Shaping a nanobody against the C-glycoside deglycosidase beta subunit

The starting design is a 120-residue nanobody that sits mainly against loops of the C-glycoside deglycosidase beta subunit from Microbacterium trichothecenolyticum. All structures and binding changes here come from a model's predictions, not from measurements.

Target sequence: MIPDRIIEQGTLRTDGPRAAVEVRLPWYRALPGSCIAGAELTIDGKTAPAESLRWEMNGAEFTFDELRTNIDEWWFPTDSAVLSGDLDIEADAEHEVTVGLTLYIPYIIISDTETLHIDEKNTKTMKAVAA

Starting nanobody: QVQLQESGGGLVQPGGSLRLSCAASGFTIDDAYMYWVRQAPEKGLEWVSTIIFFLGMIYYKDSVKGRFTVSRDNAKNTLYLQMNSLKPEDAAQYYCAAVLERGRTIEIYRGQGTQVTVSS

Here is the predicted structure of the unmutated complex.
Amino acid sequence: MIPDRIIEQGTLRTDGPRAAVEVRLPWYRALPGSCIAGAELTIDGKTAPAESLRWEMNGAEFTFDELRTNIDEWWFPTDSAVLSGDLDIEADAEHEVTVGLTLYIPYIIISDTETLHIDEKNTKTMKAVAA
Amino acid sequence: QVQLQESGGGLVQPGGSLRLSCAASGFTIDDAYMYWVRQAPEKGLEWVSTIIFFLGMIYYKDSVKGRFTVSRDNAKNTLYLQMNSLKPEDAAQYYCAAVLERGRTIEIYRGQGTQVTVSS
């Protein structure tokens, strides 16, 4: 059900103090921003500070606090999003990238207070390209 | 046309058992997100169980765990709720519901319900 295809291969970028990678939705239906509960970006064992993370989709950039209340912008299975964070990595070098995603599936009720959430991690090695 | 028809409700004493049926047409229950919900007088709609056969996922409200069991008969395209050890607080109108994914949309269907009465 949850595909091993979160990280889009070959999409790691750096502009010095920040790193970015494209990610694909590991669910077969589109989700609004409010269902993108969280993410983690780890490169070569170093994890970007959570508050430094930015989520780009549909031509706009969001913090995760902004996503939490966004019911209007949707992430489609056919579209990549960009996850970025404060990580100083070397351009033109190979890096091990791990992305964690937490997603809510609001129409699948699993208790009186919870809907289904997906917690998945995906790891790929790729060369970083200077942005 | 999607239809859901509940049956099997009735009057039972505390500690008794009932089996509810939800006959579905217009879709296959294996392809849908299926639910049992209930509504008692003076209360809102209350979730009872989630059943997603194509994901192998079944969940129950804590207060009914161990007493209620869902099952199905694919040949009849029918979902069942076996209710054992019934308590007065289980008395309610019981509905089955389905969530269907149709292209880019979510469609929600619910039957008219079947009444469960538990009297001392």
């Amino acid at each position: 059900m949850i595909p091993d295809r979160i990280i889009e291969q070959g999409t790691l970028r750096t502009d010095g103090p920040r790193a970015a990678v494209e990610v694909r939705l590991p669910w077969y239906r589109a989700l609004p921003g409010s269902c993108i509960a969280g993410a983690e970006l780890t490169i070569d064992g170093k994890t970007a500070p959570a508050e430094s993370l930015r989520w780009e989709m549909n031509g706009a950039e969001f913090t995760f606090d902004e996503l939490r209340t966004n019911i209007d912008e949707w992430w489609f299975p056919t579209d990549s999003a960009v996850l970025s964070g404060d990580l100083d990595i070397e351009a033109d070098a190979e890096h091990e990238v791990t992305v964690g995603l937490t997603l809510y599936i609001p129409y699948i009720i699993i208790s009186d207070t919870e809907t289904l959430h997906i917690d998945e991690k995906n790891t790929k090695t790729m060369k970083a390209v200077a942005a | 046309q999607v239809q859901l028809q509940e049956s099997g409700g009735g009057l039972v004493q505390p500690g008794g058992s009932l089996r509810l049926s939800c006959a579905a047409s217009g879709f296959t229950i294996d392809d849908a997100y299926m639910y049992w919900v209930r509504q008692a007088p003076e209360k809102g709609l209350e979730w009872v169980s989630t059943i997603i056969f194509f994901l192998g996922m079944i969940y129950y409200k804590d207060s009914v765990k161990g007493r209620f069991t869902v099952s199905r008969d694919n040949a009849k395209n029918t979902l069942y709720l076996q209710m054992n050890s019934l308590k007065p607080e289980d008395a309610a109108q019981y509905y089955c519901a389905a969530v269907l994914e149709r292209g880019r949309t979510i469609e929600i269907y619910r039957g008219q319900g079947t009444q469960v009465t538990v009297s001392s």

Residues are numbered sequentially along each chain, without an antibody scheme. In the nanobody's first binding loop, CDR1, Tyr33 hydrogen-bonds to target Tyr28 and rests against target Tyr107 and Ile108. Binder Tyr35 and Thr50 hydrogen-bond to the target backbone at Tyr107 and Ile109, respectively. CDR2 lays hydrophobic side chains on target Trp27, Ile108, Ile110 and Leu116, while CDR3 reaches target Arg29 and Phe76. From the framework, Trp47 lies along target residues 109 to 112, and Lys61 forms a salt bridge with target Asp112.

Round 1 pairs Ile29→Leu in the binder's CDR1 with Thr105→Ser in CDR3, and predicted affinity is essentially unchanged. Neither position holds a steady contact with the target before or after these conservative mutations. The starting design stays.

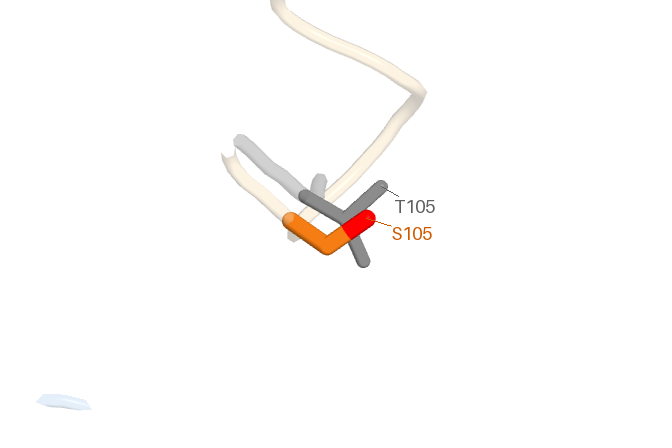
Thr105→Ser with the old binder overlaid on the new pose, the old side chain gray and the new orange; target residues, blue in close-ups, are too distant to appear here. Here and below, any dashes link polar atoms that lie close in one sampled model; a bond that most other predictions lack is treated as absent in the text.

Round 2 makes Gly103→Asp in CDR3, and the predicted effect is slightly positive. Neither residue engages the target steadily, so contacts do not explain the gain. Aspartate adds a negative charge and allows less backbone freedom than glycine, and either might matter. Asp103 is carried forward.

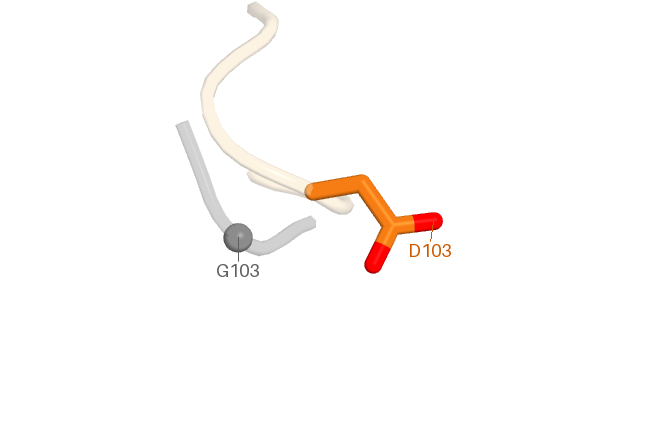
Gly103→Asp with the old binder overlaid on the new pose and no target residue near enough to draw.

Round 3 combines Phe54→Ala in CDR2 with Glu101→Val in CDR3. Predicted affinity rises sharply. Alanine still lies against target Tyr28, with far less bulk. Position 101 gives up its packing and salt bridge with target Arg29, and the nonpolar valine meets the ring of target Trp74. Binder Asp31 now pairs with that arginine, and binder Tyr33 gains a hydrogen bond to target Trp27.

Losing a salt bridge can evidently be affordable, perhaps because another acidic residue takes over. This round cannot divide the credit between the mutations, and both join the best design so far.

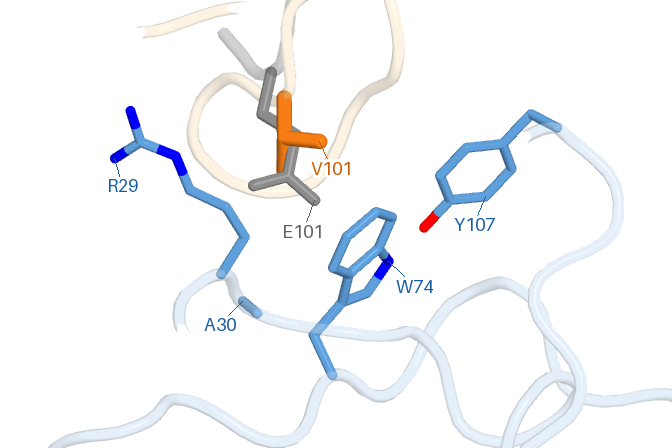
Glu101→Val with target Arg29, Ala30, Trp74 and Tyr107.

Round 4 tries Thr50→Val in CDR2 with Asp103→Gly in CDR3, and predicted binding is much weaker. The model cannot place this variant with confidence. Valine resembles threonine in shape but lacks the hydroxyl suited to bonding with the backbone of target Ile109. That is a possible cost, though it cannot be separated from the loss of Asp103. Neither mutation is kept.

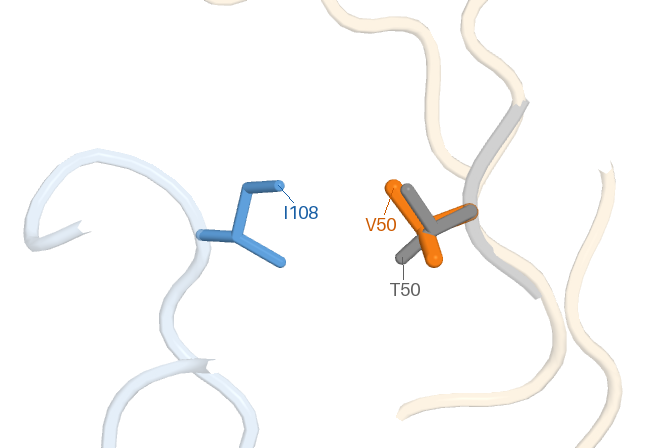
Thr50→Val beside target Ile108, with the old binder overlaid on the new pose.

Round 5 makes Asp103→Gly alone, and predicted affinity falls steeply. The aspartate only grazes target Phe76, and glycine only grazes target Ala30, Trp74 and Phe76. Other contacts shift, however: binder Val101 leaves target Trp74 for Arg29 and Tyr107, and binder Trp47 loses its contact with target Asp112.

Asp103 may therefore act by shaping CDR3, and it matters more here than when it first appeared. It stays. Its loss could also account for round 4, leaving the effect of valine at position 50 unknown.

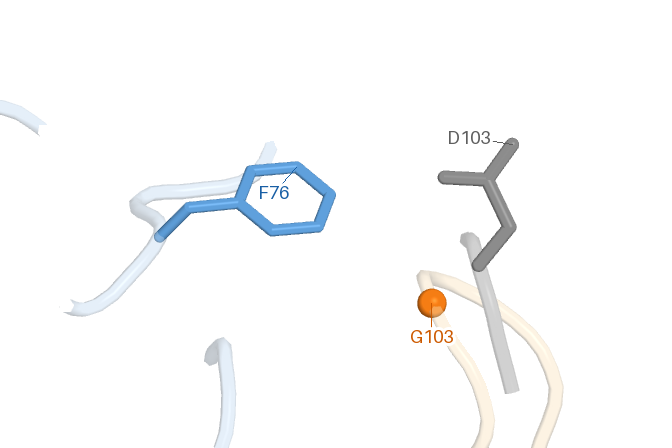
Asp103→Gly with target Phe76.

Round 6 introduces Val99→Tyr in CDR3, and the predicted effect is about neutral. Valine scarcely reaches target Tyr107, whereas the larger ring packs against it. Binder Tyr33 and Val101 gain contact with target Arg29, while Val101 loses target Trp74. Fuller local packing need not improve the whole interface, and Val99 is retained.

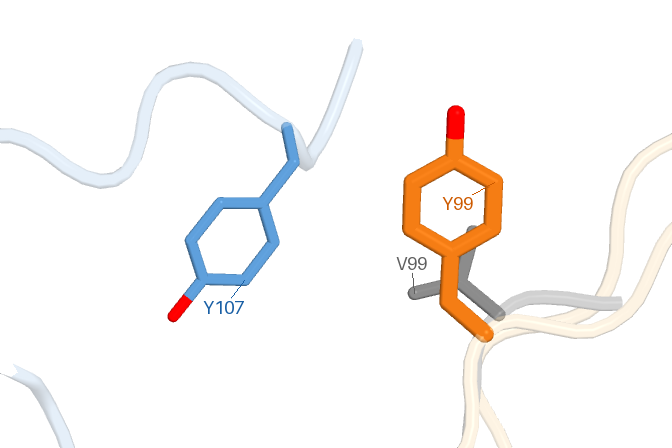
Val99→Tyr with target Tyr107.

Round 7 brings Ala54→Phe in CDR2 together with Thr105→Ser in CDR3, a pair that is expected to hurt greatly. Position 54 still meets target Tyr28, and position 105 still brushes target Trp74. However, binder Asp31 loses its salt bridge to target Arg29, and the hydrogen bond from binder Tyr33 moves from target Trp27 back to Tyr28. This undoes the contacts gained there in round 3, suggesting that the phenyl ring disturbs the seating of CDR1, although it is not tested alone. The pair is discarded.

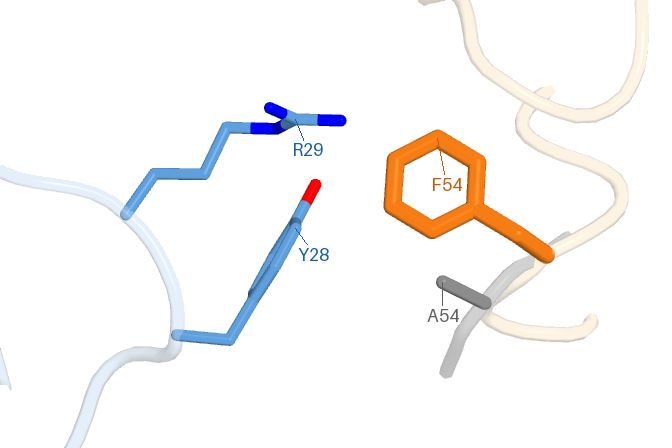
Ala54→Phe with target Tyr28 and Arg29.

Round 8 combines Ala54→His with Asp103→Gly, and predicted affinity decreases greatly. No reliable pose emerges. Histidine might fit poorly where alanine meets target Tyr28, but glycine at position 103 is already very costly by itself, so the histidine cannot be judged. Both are dropped.

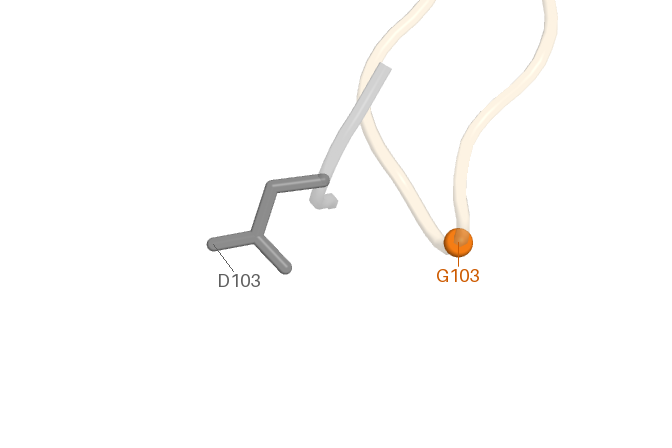
Asp103→Gly with the old binder overlaid on the new pose and no target residue within drawing range.

Round 9 changes CDR2 with Ile52→Met. Predicted binding is far weaker. Isoleucine nestles against target Tyr28 and Ile108, while the methionine variant has no dependable placement. Both side chains are hydrophobic, so the likely issue is shape: a compact, branched residue may suit this spot better than a longer, flexible one. Ile52 remains.

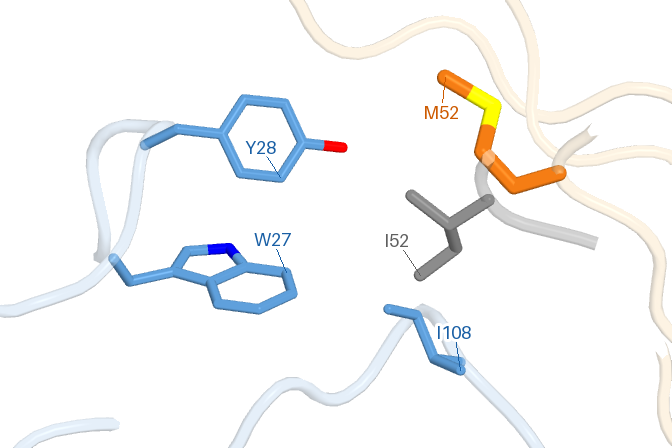
Ile52→Met with target Trp27, Tyr28 and Ile108.

Round 10 makes Thr105→Pro in CDR3, and the predicted effect is strongly negative. Threonine has only a glancing contact with target Trp74, yet with proline the model no longer settles on a binding arrangement. Proline restricts the backbone and removes its amide hydrogen, so a distorted loop is a reasonable inference. The mutation is set aside.

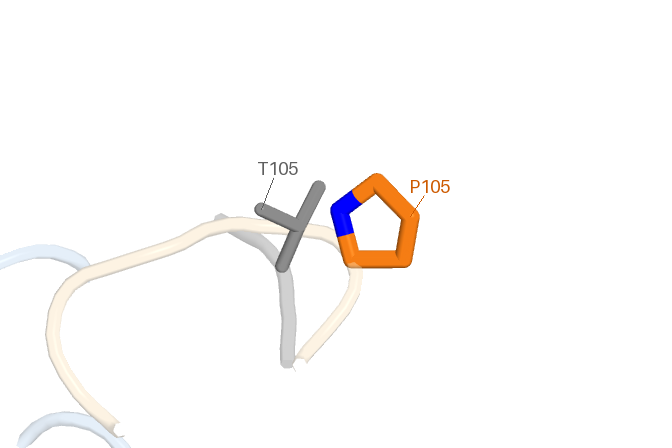
Thr105→Pro with the old binder overlaid on the new pose and no target residue close enough to show.

In round 11, Arg104→Asn in CDR3 leaves predicted affinity about level. Arginine lies against target Trp74 and Phe76. The shorter asparagine loses Phe76 but keeps Trp74 and makes a backbone hydrogen bond with it, which may offset the loss. A positive charge seems dispensable here, but without a gain the best design so far keeps Arg104.

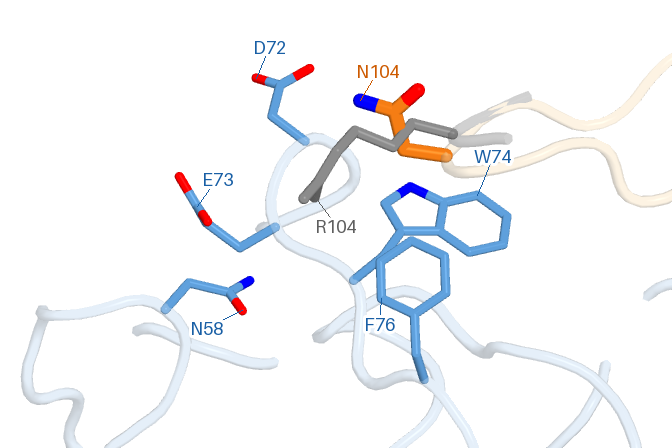
Arg104→Asn with target Asn58, Asp72, Glu73, Trp74 and Phe76.

Round 12 tests Met57→Lys in CDR2, and predicted binding is much the same. Methionine rests on target Trp27, whereas lysine finds no lasting partner. Target Arg29 also trades its salt bridge with binder Asp31 for a backbone hydrogen bond with binder Asp30. Neither lost contact appears indispensable in this setting. The design continues with Met57.

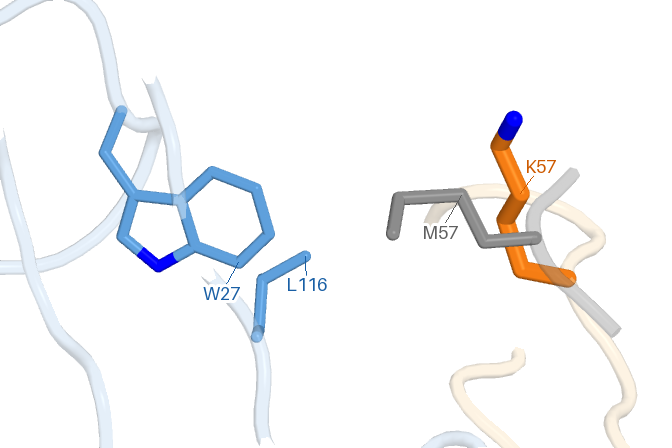
Met57→Lys with target Trp27 and Leu116.

Round 13 makes Thr105→Ser alone, and predicted affinity increases. Serine keeps the hydroxyl and sheds a methyl group, and like threonine it just brushes target Trp74. Binder Val101 moves from target Trp74 to Arg29, but that shift also occurs in rounds 5 and 6 without benefit, so the contacts offer no clear explanation. Ser105 is carried forward.

The same mutation accompanies no gain in round 1 and a large loss in round 7. Since round 7 starts from the same design as this one, its loss now points to Phe54. A helpful mutation can be hidden by its companion.

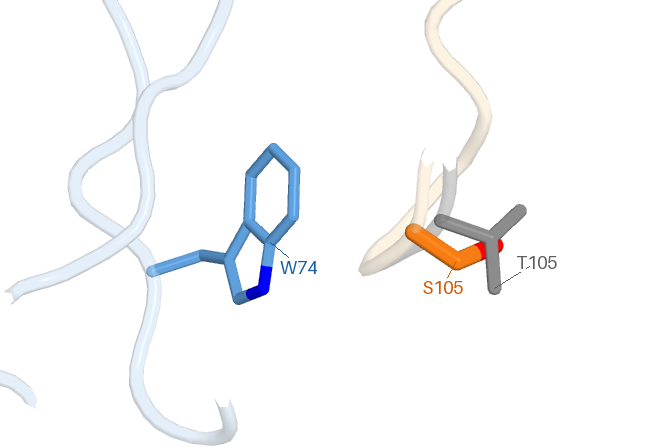
Thr105→Ser with target Trp74.

Round 14 pairs Ile29→Phe in the binder's CDR1 with Ser105→Pro in CDR3. Predicted affinity falls a long way. Beforehand, binder Ile29 has no stable target contact and Ser105 only a marginal one; afterward, the pose is too uncertain to read. Round 10 makes proline the natural suspect, though the phenylalanine may contribute. Neither is adopted.

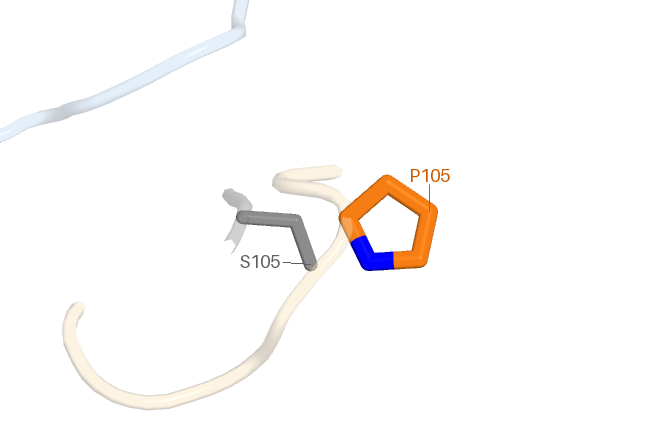
Ser105→Pro with the old binder overlaid on the new pose and no target residue near enough to appear.

Round 15 tries Arg104→Ile in CDR3, which is expected to hurt severely. In the best design so far, arginine contacts target Trp74 and Phe76 and makes a backbone hydrogen bond with Trp74. Isoleucine keeps only the packing against Trp74, and binder Val101 loses target Arg29.

The tolerated asparagine also lacks the charge and the Phe76 contact, but it makes the hydrogen bond. Isoleucine branches close to the backbone and may disfavor the conformation that this bond needs. Arg104 stays.

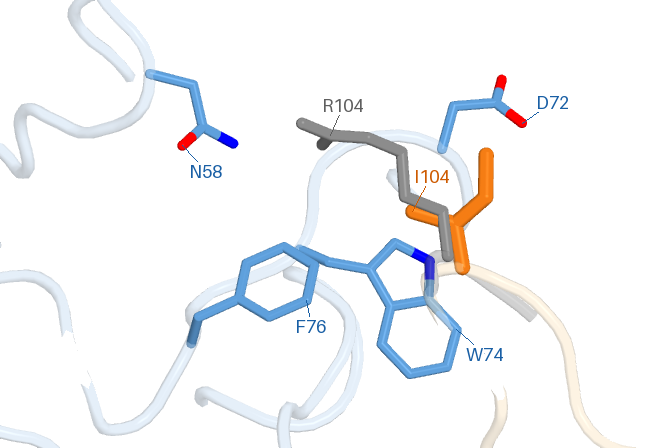
Arg104→Ile with target Asn58, Asp72, Trp74 and Phe76.

Round 16 introduces Ala54→Ile in CDR2, and predicted affinity holds steady. Isoleucine maintains the contact with target Tyr28, and binder Tyr33 and Ile52 gain packing against target Trp27. Position 54 can thus accept more than a methyl group, and the trouble with phenylalanine may be its broad, rigid ring. Ala54 is retained.

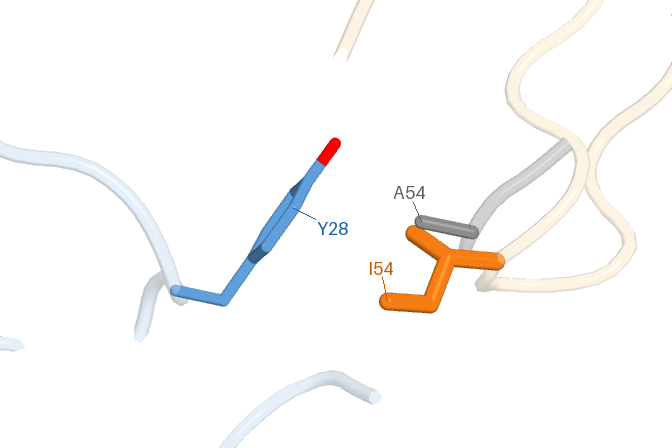
Ala54→Ile with target Tyr28.

Round 17 combines Val101→Glu and Arg104→Pro in CDR3, and predicted binding is much weaker. Valine meets target Arg29 and the binder's arginine engages target Trp74 and Phe76, but the variant yields no trustworthy pose for comparison. Glutamate could in principle pair with Arg29, as it does before round 3, while proline may bend the loop away from Trp74. Their effects cannot be separated, and both are rejected.

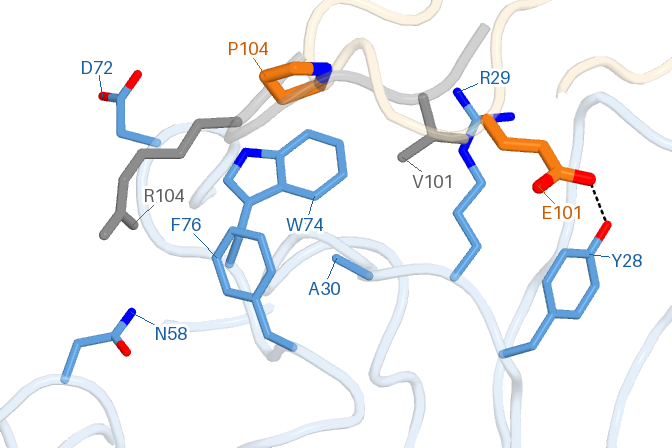
Val101→Glu and Arg104→Pro with target Tyr28, Arg29, Ala30, Asn58, Asp72, Trp74 and Phe76.

The best design overall comes from round 13 and carries Phe54→Ala, Glu101→Val, Gly103→Asp and Thr105→Ser. Its predicted binding is far stronger than that of the starting design, and its interface is modelled with confidence.

Final nanobody: QVQLQESGGGLVQPGGSLRLSCAASGFTIDDAYMYWVRQAPEKGLEWVSTIIFALGMIYYKDSVKGRFTVSRDNAKNTLYLQMNSLKPEDAAQYYCAAVLVRDRSIEIYRGQGTQVTVSS

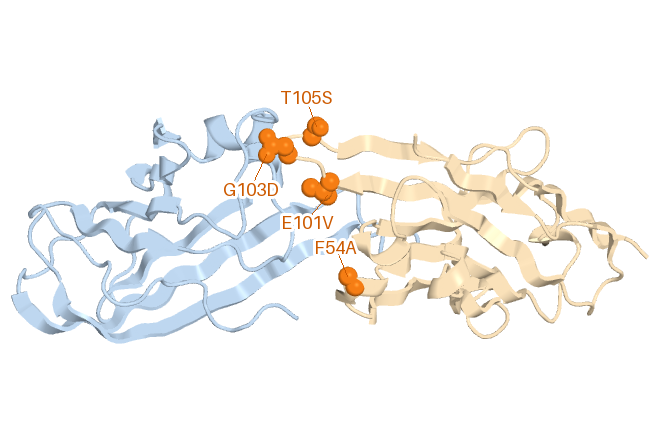
The final complex, with the target pale blue, the binder pale orange and the side chains that differ from the start as orange spheres.

The predictions favor a binder that covers target residues 107 to 112 with aromatic and branched hydrophobic side chains, here Tyr33, Trp47, Ile52, Tyr59 and Ile106. Binder Tyr35 and Thr50 supply hydrogen bonds to that stretch of backbone, and Lys61 pairs with target Asp112. At the target's Trp27 to Arg29 loop, binder Tyr33 offers a hydrogen bond, Asp31 a negative charge, and Ala54, Leu55 and Val101 nonpolar surface. Most of these positions are never mutated, so their roles are inferred from the modelled contacts.

Among the binder positions tested, the predictions favor isoleucine at 52 and alanine or isoleucine at 54, alongside valine at 101, whose separate contribution is unknown. Near target Trp74 and Phe76, they favor aspartate at 103, serine at 105, and a residue at 104 that supports the backbone hydrogen bond, such as arginine or asparagine. Lysine at 57 and tyrosine at 99 are tolerated without benefit. They argue against methionine at 52, phenylalanine at 54, glycine at 103, isoleucine at 104 and proline at 105. Positions 103 and 105 hardly meet the target yet can shift predicted affinity greatly, which suggests that this target needs a suitably shaped CDR3 as well as suitable contacts.